Target, small ribosomal subunit protein uS19: MAKEIQFRGKELDELSSMSIKEFSQLLASRERRKINRGFTEAEKRLIEKVKKKDFVKTHCRDMIVLPVFVGKKLGIYNGKEFVSIQVTSEMLGHRLGEFVPTRKQVKHNSPGIGATKSTAHASVK

Starting antibody Fv, with heavy (HC) and light (LC) chains each numbered sequentially: VH: QVQLQQSGPRLVRPSQTLSLTCAISGDSLLGMNHDWSWIRQSPSRGLEWLGRTNVLWFGSDDYAVSVKSRITVNPDTSRNQFTLQLNSVTPEDTALYYCARQRYGPSPSDDDNAYWGQGTLVTVSS VL: QSALTQPASVSGSPGQSITISCTGTSSDVGEDDYVSWYQQHPDKAPKVLLYENSKRPSGVSSRFSGSKSGNTASLTISGLQAEDQADYHCSSATDDNQIVFGGGTKLTVL

Modelled complex:
Amino acid sequence: MAKEIQFRGKELDELSSMSIKEFSQLLASRERRKINRGFTEAEKRLIEKVKKKDFVKTHCRDMIVLPVFVGKKLGIYNGKEFVSIQVTSEMLGHRLGEFVPTRKQVKHNSPGIGATKSTAHASVK
Amino acid sequence: QVQLQQSGPRLVRPSQTLSLTCAISGDSLLGMNHDWSWIRQSPSRGLEWLGRTNVLWFGSDDYAVSVKSRITVNPDTSRNQFTLQLNSVTPEDTALYYCARQRYGPSPSDDDNAYWGQGTLVTVSS
Amino acid sequence: QSALTQPASVSGSPGQSITISCTGTSSDVGEDDYVSWYQQHPDKAPKVLLYENSKRPSGVSSRFSGSKSGNTASLTISGLQAEDQADYHCSSATDDNQIVFGGGTKLTVL
């Protein structure tokens, strides 16, 4: 029961003990390539902060969700402010920014220039 | 079963370099949620963290400010071990030295949070 | 001196509860900072007692509990037993990634 959380057929305990290279083999090719190129200094600092703090704010929207992030609360920058999220195992291998849309929103300034924007179909909501 | 086995000299003369080795069995140095550290203990200072090495991005090492100019912690992935080198030792470096693994991130097994080596008492004396 | 302040000693009788404090600053024992506690019996390496402020590893009795308020973390031991006689250390990290320990507390069970 305590070991039911899985990613790609691996339990969390197993994921935590894998090397970063082994973990990268479970990811899509773009994410694997990012890991192979190495993390930026800001991304390295993010990894270290989550080991030592309950809540961490970050601008690193391109950071790949690693096992050490699961269960942590992060504030992800959206271009204007930090939006809090709780990281879950379903987020593994994704980029942090996928879970926080940029502040530059949406708007209905585009579906159709010239369309009736009543197009209330703007999915701001 | 994870074990950390320490080795190295127990007596070092002042101004020389103290070198200790921590060999890991039952686990891999390369585990991405692990930090590998050296900690020492003396009656006058208690427990004192000296430094660590991190294998996520090789070469990212953190050292205690008090020893930063004299210390190196090196991984050896081919032998699954890591070392401490402390240069220019003085009698104040006399202490019981431990290596340790700290595990982070989600783990259903709570008893794997940290492991410590058996300790090596190093005396610095002429 | 130690970066974190602990009392040098505490004592209690079997069955009582005692609390050991660990005081730092906002840069190491702040609202979001994790504190760990270690138990060390004579001639043995320290053993993790609590991590992430209050979480117990498997095999650690529920008699040990942790809390944090302001810049002070606390370890509480309820139902004292003779085998609880040991040294207790707190630990945290600073914003500059320095790992720091308290000076240690010797617990005597009377």
């Amino acid at each position: 029961m305590a070991k039911e959380i899985q990613f790609r057929g691996k339990e969390l305990d197993e994921l935590s003990s894998m090397s970063i290279k082994e973990f990268s083999q479970l990811l899509a090719s773009r994410e694997r390539r990012k890991i192979n190129r190495g993390f930026t200094e800001a991304e390295k600092r993010l990894i270290e902060k989550v080991k030592k703090k309950d809540f961490v704010k970050t601008h690193c929207r391109d950071m790949i969700v690693l096992p050490v992030f699961v269960g942590k609360k992060l504030g992800i920058y959206n271009g204007k402010e930090f939006v809090s999220i709780q990281v879950t195992s379903e987020m593994l291998g994704h980029r942090l920014g996928e879970f926080v849309p940029t502040r530059k929103q949406v708007k209905h300034n585009s579906p159709g220039i010239g369309a009736t924007k009543s197009t209330a179909h703007a999915s701001v909501k | 079963q994870v074990q950390l086995q320490q080795s190295g000299p127990r007596l070092v003369r002042p101004s020389q370099t103290l070198s200790l080795t921590c060999a890991i069995s039952g686990d891999s140095l390369l585990g991405m949620n692990h930090d590998w550290s050296w900690i020492r203990q003396s009656p006058s200072r208690g427990l004192e963290w000296l430094g660590r090495t991190n294998v996520l991005w090789f070469g990212s090492d953190d050292y205690a400010v008090s020893v930063k100019s004299r210390i190196t912690v090196n991984p050896d992935t081919s032998r699954n071990q890591f070392t401490l080198q402390l240069n220019s030792v003085t009698p104040e470096d006399t202490a019981l030295y431990y290596c340790a693994r700290q595990r982070y991130g989600p783990s259903p097994s709570d008893d794997d949070n940290a492991y410590w080596g058996q300790g090596t008492l190093v005396t610095v004396s002429s | 001196q130690s970066a974190l302040t602990q009392p040098a000693s505490v004592s209690g009788s079997p069955g009582q509860s005692i609390t050991i404090s660990c005081t730092g600053t906002s840069s190491d024992v702040g609202e979001d900072d994790y504190v760990s506690w270690y138990q060390q019996h004579p001639d043995k390496a320290p053993k993790v007692l609590l991590y992430e402020n209050s979480k117990r590893p498997s095999g650690v009795s529920s008699r040990f509990s942790g809390s944090k308020s302001g810049n002070t973390a606390s370890l509480t031991i309820s139902g004292l037993q003779a085998e609880d006689q040991a040294d207790y250390h707190c630990s945290s990290a600073t914003d500059d990634n320095q790992i720091v320990f308290g000076g240690g507390t010797k617990l005597t069970v009377l």

Every structure and binding outcome here comes from prediction, not measurement.

## Trial 1

Problem: HC Arg52 forms a salt bridge with target Glu48, close to target Lys51 and Lys52, and HC Asn54 hydrogen-bonds to the same glutamate. What do HC Arg52Tyr and Asn54Val do?

Solution: They are predicted to be very harmful, and the starting design remains the incumbent. No reliable binding arrangement emerges, perhaps because Glu48 loses both polar partners.

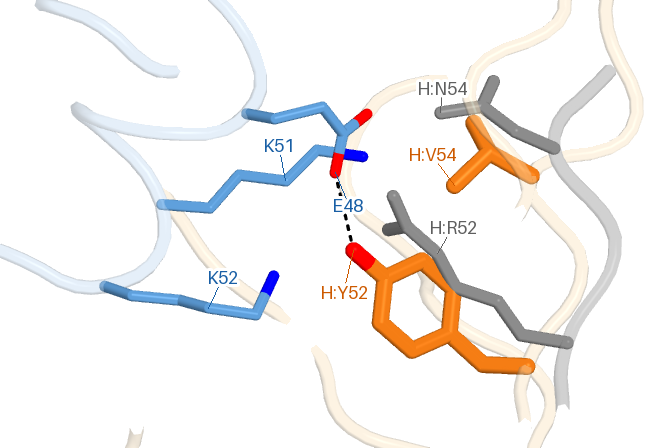
HC Arg52Tyr and Asn54Val, with old side chains gray, new ones orange, and target Glu48, Lys51 and Lys52 blue. Throughout, dashed lines are the polar contacts of just the one model drawn; some don't hold up in repeat predictions, and the text doesn't count them.

## Trial 2

Problem: HC Pro108 rests on target Asp13. LC Tyr34 lies along target Lys51 through Asp54, hydrogen-bonding to the Lys52 backbone and to Lys72. How do HC Pro108Phe and LC Tyr34Lys fare?

Solution: The variant is predicted to bind far worse and is dropped. HC Phe108 meets target Ile5 and Leu12, while LC Lys34 pairs with target Asp54 but sits near Lys72. Repulsion and lost hydrogen bonds may contribute, though neither substitution is tested alone.

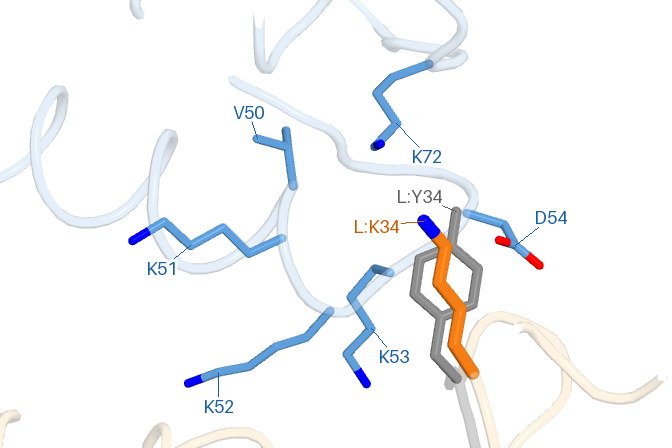
LC Tyr34Lys beside target Val50 through Asp54 and Lys72.

## Trial 3

Problem: HC Asp35 forms a salt bridge with target Lys51, near Glu48. HC Arg103 pairs with target Asp13 and hydrogen-bonds to Ser17. What follows from HC Asp35Tyr and Arg103Asp?

Solution: The pair greatly underperforms in silico and is discarded. Its placement is uncertain, but removing two salt bridges and putting an acid near target Asp13 is a plausible cause.

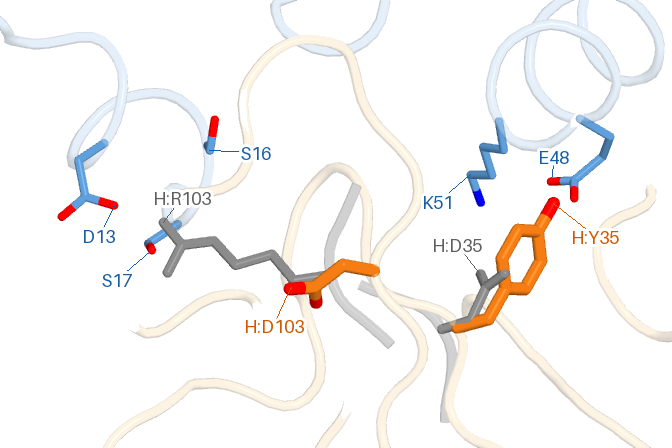
HC Asp35Tyr and Arg103Asp laid onto the incumbent's pose, with target Asp13, Ser17, Glu48 and Lys51.

## Trial 4

Problem: HC Trp57 leans on target Phe39, Lys44 and Ile47, and LC Tyr34 lines the target's Lys51 to Asp54 stretch. What about HC Trp57Thr with LC Tyr34Gly?

Solution: Together they are predicted to destabilize the complex severely, so the incumbent stays. No dependable pose is found. Losing either aromatic surface, or loosening the loop with glycine, could be responsible.

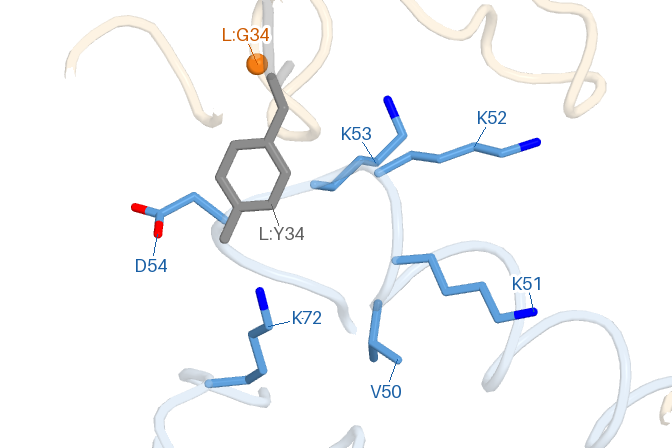
LC Tyr34Gly laid onto the incumbent's pose, with target Val50 through Asp54 and Lys72.

## Trial 5

Problem: HC Arg52 pairs with target Glu48, and LC Asp32 shares a backbone hydrogen bond with target Asp54. What happens with HC Arg52Lys and LC Asp32Ser?

Solution: This variant is predicted to bind much worse and is rejected. It cannot be placed reliably. Lysine keeps arginine's charge but not its reach or hydrogen-bond geometry, which may matter, although the serine could also be responsible.

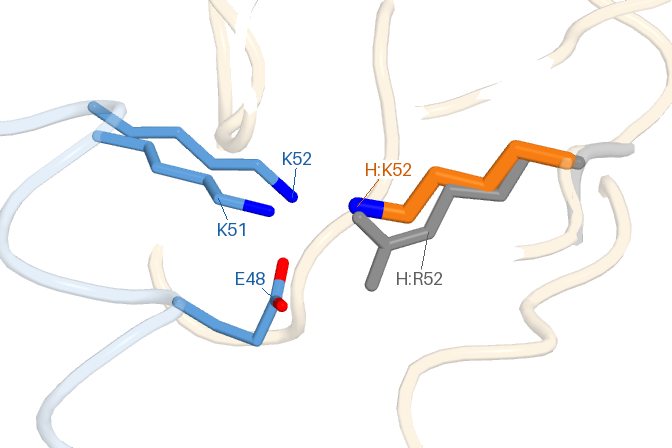
HC Arg52Lys laid onto the incumbent's pose, with target Glu48, Lys51 and Lys52.

## Trial 6

Problem: LC Asp33 forms a salt bridge with target Lys53. What does LC Asp33Tyr do?

Solution: It is predicted to be helpful and joins the incumbent. The tyrosine lies against target Lys52 and Lys53, and LC Glu31 now pairs with Lys53. Salt bridges from HC Arg103 and LC Asp95 disappear, as does the LC Asp32 backbone bond. Lysines have long hydrocarbon stems, and covering them with a ring probably helps outweigh these losses.

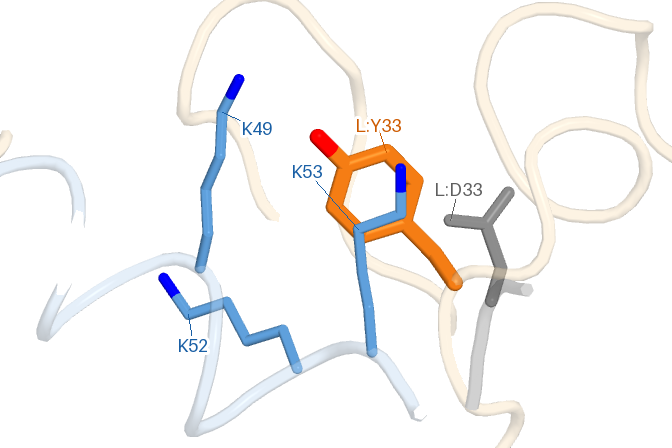
LC Asp33Tyr with target Lys49, Lys52 and Lys53.

## Trial 7

Problem: HC Tyr104 rests against target Lys51. How does HC Tyr104Arg fare?

Solution: It is predicted to be highly harmful and is not kept. With no trustworthy pose to inspect, the likely explanation is that a positive charge replaces a ring beside the target's lysines.

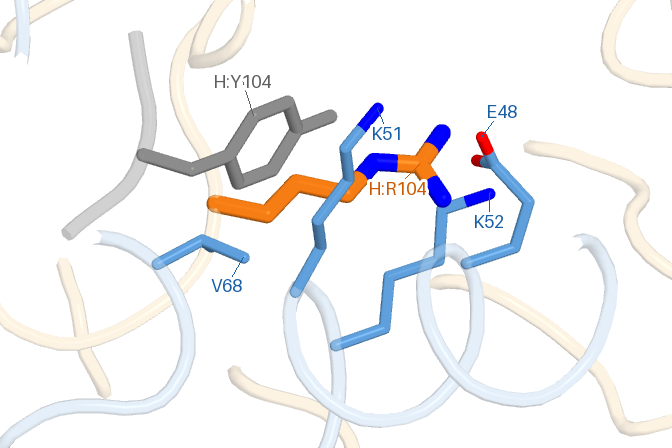
HC Tyr104Arg laid onto the incumbent's pose, with target Glu48, Lys51, Lys52 and Val68.

## Trial 8

Problem: HC Pro108 now only grazes target Met1 and Asp13, while LC Glu31 holds target Lys53 by a salt bridge and a hydrogen bond. What do HC Pro108Arg and LC Glu31Tyr change?

Solution: They are predicted to be harmless but bring no gain, so the incumbent stands. HC Arg108 finds no lasting partner, and LC Tyr31 just brushes Lys53. Gains elsewhere, including a restored salt bridge from HC Arg103 to target Asp13, may compensate.

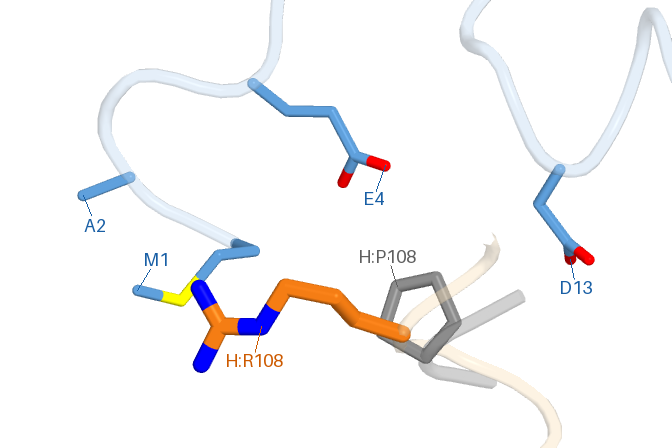
HC Pro108Arg with target Met1, Ala2, Glu4 and Asp13.

## Trial 9

Problem: HC Asn33 hydrogen-bonds to target Ser16, and HC Tyr104 contacts target Lys51. What comes of HC Asn33Phe and Tyr104Trp?

Solution: The variant underperforms in silico and is set aside. HC Phe33 reaches target Leu66, Pro67 and Val68, and HC Trp104 covers target Lys51 and Lys52. The added packing may not repay the lost hydrogen bond, or either ring may fit poorly.

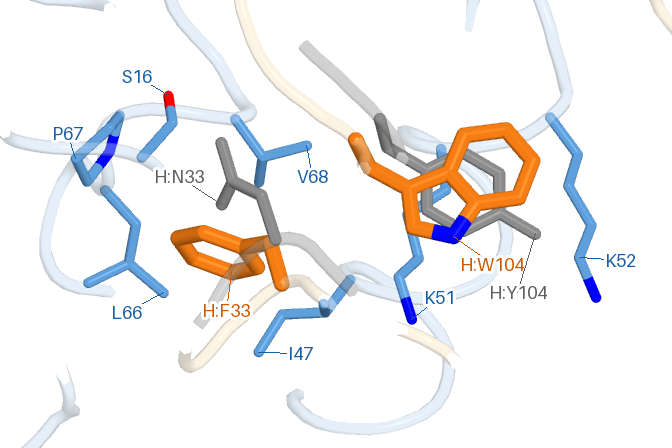
HC Asn33Phe and Tyr104Trp with target Ser16, Lys51, Lys52 and Leu66 through Val68.

## Trial 10

Problem: HC Leu30 skims target Met18 through Ile20, and HC Asp35 pairs with target Lys51. What is the effect of HC Leu30Val and Asp35His?

Solution: The pair is predicted to destabilize the complex greatly and is dropped. No convincing pose results. As in trial 3, the acid at HC 35 is gone, which suggests, without proving, that its charge matters.

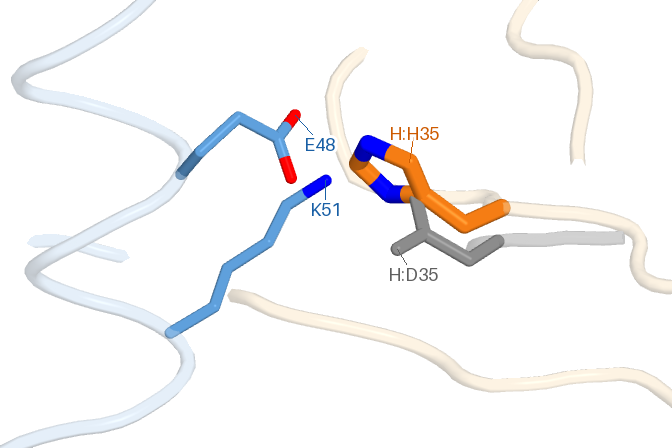
HC Asp35His laid onto the incumbent's pose, with target Glu48 and Lys51.

## Trial 11

Problem: HC Trp57 contacts target Phe39, Lys44, Ile47 and Leu66, while LC Asp32 lightly touches target Lys52 through Asp54. How do HC Trp57Thr and LC Asp32Gly fare?

Solution: The variant outperforms the incumbent in silico and replaces it. HC Thr57 sits against target Lys44 and Glu48, and LC Gly32 makes little contact. New hydrogen bonds link HC Asn33, HC Ser60 and LC Tyr33 to target Ser16, Glu41 and Lys49, respectively. Smaller residues may let the loops settle. With Trp57Thr tolerated here, LC Tyr34Gly becomes the likelier culprit in trial 4.

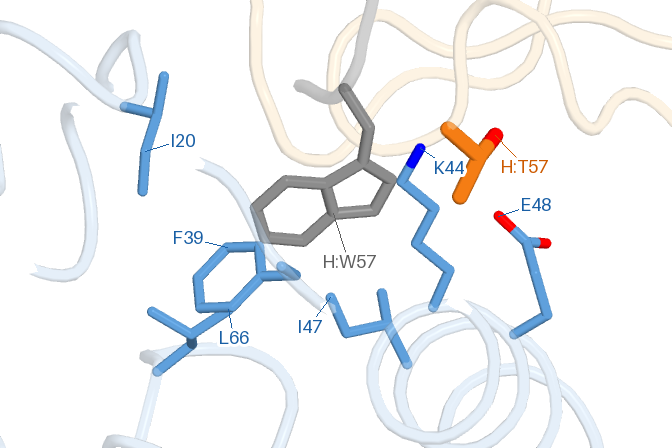
HC Trp57Thr with target Phe39, Lys44, Ile47, Glu48 and Leu66.

## Trial 12

Problem: HC Asp35 now pairs with target Lys51 and Lys52, and HC Ser60 hydrogen-bonds to target Glu41. What do HC Asp35Glu and Ser60Leu do?

Solution: They are predicted to stabilize the complex, and both carry forward. HC Glu35 keeps the Lys52 bridge, and HC Leu60 lies across target Glu41, Lys44 and Arg45. HC Asp61 gains a bridge to Arg45, while target Glu48 trades its bridge with HC Arg52 for a hydrogen bond with HC Asn54. Leucine may suit the stems of these charged helix residues, but its contribution is not isolated.

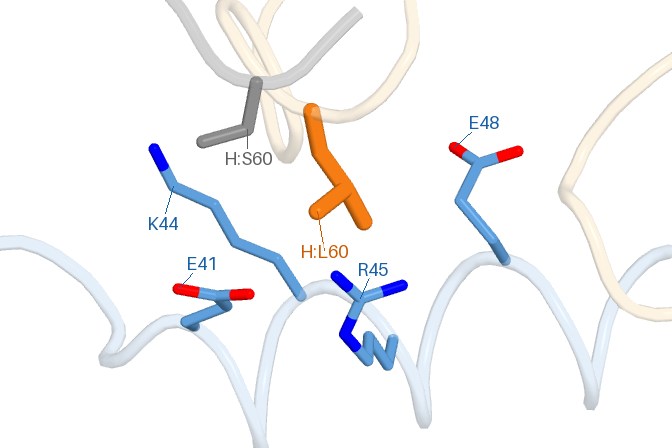
HC Ser60Leu with target Glu41, Lys44, Arg45 and Glu48.

## Trial 13

Problem: HC Tyr104 lies against target Lys51 and Lys52. What happens with HC Tyr104Phe?

Solution: The variant is predicted to bind about as well, and the incumbent stays. Phenylalanine covers the same lysines, and HC Glu35 gains a bridge to Lys51. The hydroxyl appears dispensable.

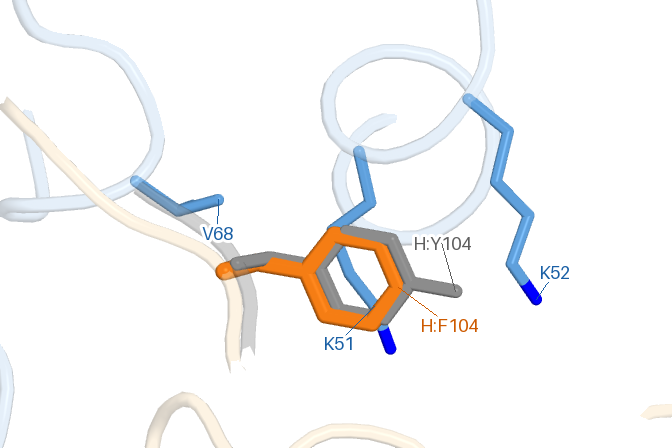
HC Tyr104Phe with target Lys51, Lys52 and Val68.

## Trial 14

Problem: LC Tyr34 runs along target Lys52 through Asp54, hydrogen-bonding to Lys72 and the backbones of Lys52 and Lys53. What does LC Tyr34Met do?

Solution: It is predicted to be harmless, but offers no advantage and is not adopted. Methionine retains the packing and the Lys52 backbone bond, suggesting that these matter more than the other two hydrogen bonds.

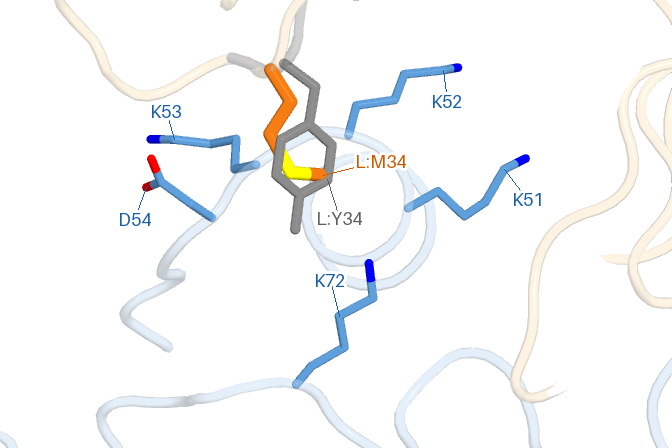
LC Tyr34Met with target Lys51 through Asp54 and Lys72.

## Trial 15

Problem: LC Tyr33 and Tyr34 together cover target Lys52 through Asp54. What follows from LC Tyr33Thr and Tyr34Ala?

Solution: In silico the variant underperforms by a wide margin and is rejected. LC Thr33 hardly reaches the target, and LC Ala34 keeps only its backbone bond to target Lys52. That bond seems insufficient without side-chain bulk around it.

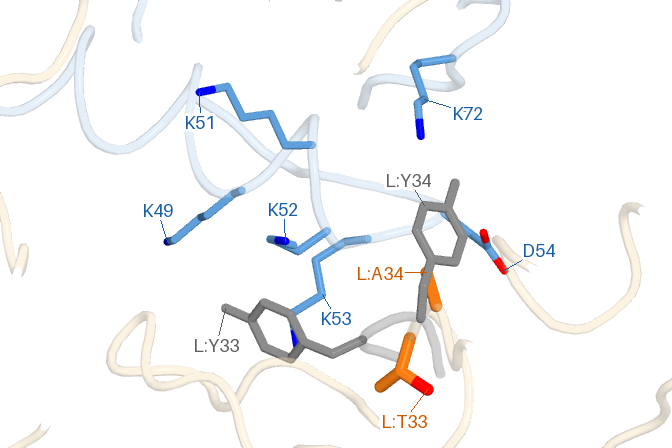
LC Tyr33Thr and Tyr34Ala with target Lys49, Lys51 through Asp54 and Lys72.

## Trial 16

Problem: LC Asn53 makes only glancing contact with target Asp54. How does LC Asn53Arg fare?

Solution: It performs about equally in silico, leaving the incumbent in place. The arginine forms a salt bridge with Asp54, but LC Gly32 loses its backbone bond to that residue. These and other shifts may cancel out.

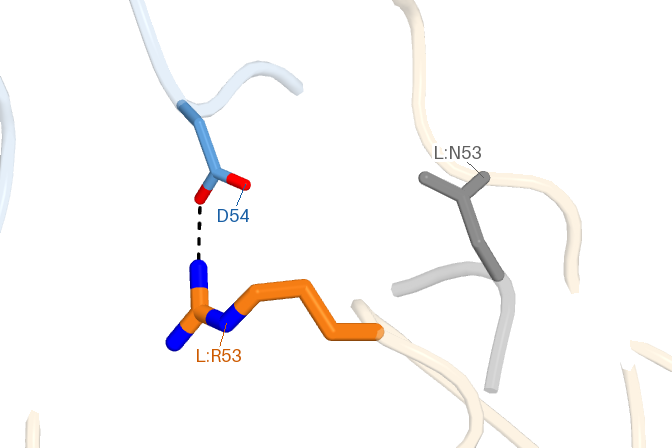
LC Asn53Arg with target Asp54.

## What the target wants

The best design comes from trial 12 and is predicted to bind far better than the start. It carries HC Asp35Glu, Trp57Thr and Ser60Leu, with LC Asp32Gly and Asp33Tyr.

Final sequence: VH: QVQLQQSGPRLVRPSQTLSLTCAISGDSLLGMNHEWSWIRQSPSRGLEWLGRTNVLTFGLDDYAVSVKSRITVNPDTSRNQFTLQLNSVTPEDTALYYCARQRYGPSPSDDDNAYWGQGTLVTVSS VL: QSALTQPASVSGSPGQSITISCTGTSSDVGEGYYVSWYQQHPDKAPKVLLYENSKRPSGVSSRFSGSKSGNTASLTISGLQAEDQADYHCSSATDDNQIVFGGGTKLTVL

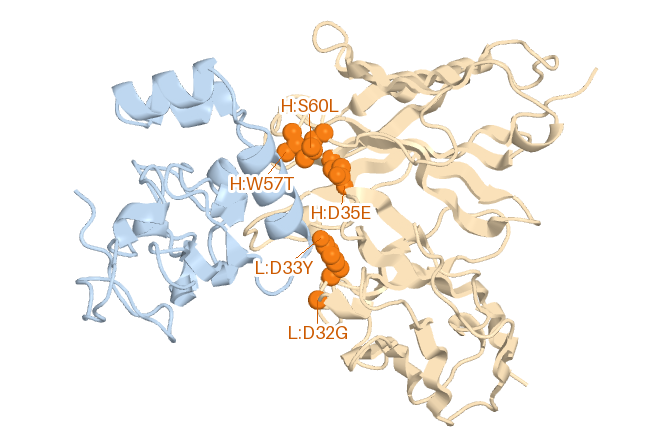
The final complex, with the target pale blue, the binder pale orange and side chains that differ from the start as orange spheres.

The predictions favor large, uncharged side chains over the target's Lys51 to Asp54 stretch: tyrosine at LC 33, tyrosine or methionine at LC 34, and tyrosine or phenylalanine at HC 104. They also favor an acid at HC 35 beside these lysines, and polar partners such as HC Asn54 for target Glu48.

Along the target helix from Glu41 to Glu48, HC Thr57 and Leu60 fit well, though each arrives with a second substitution. HC Met32, Leu56 and Pro106 cover hydrophobic target residues including Leu12, Ile20 and Ile47, but are never varied.

The predictions argue against positive charge at HC 104 and, less directly, at LC 34. Paired substitutions also caution against shrinking the two LC tyrosines, removing the HC 35 acid or replacing HC Arg52. An extra salt bridge alone does not ensure better predicted binding.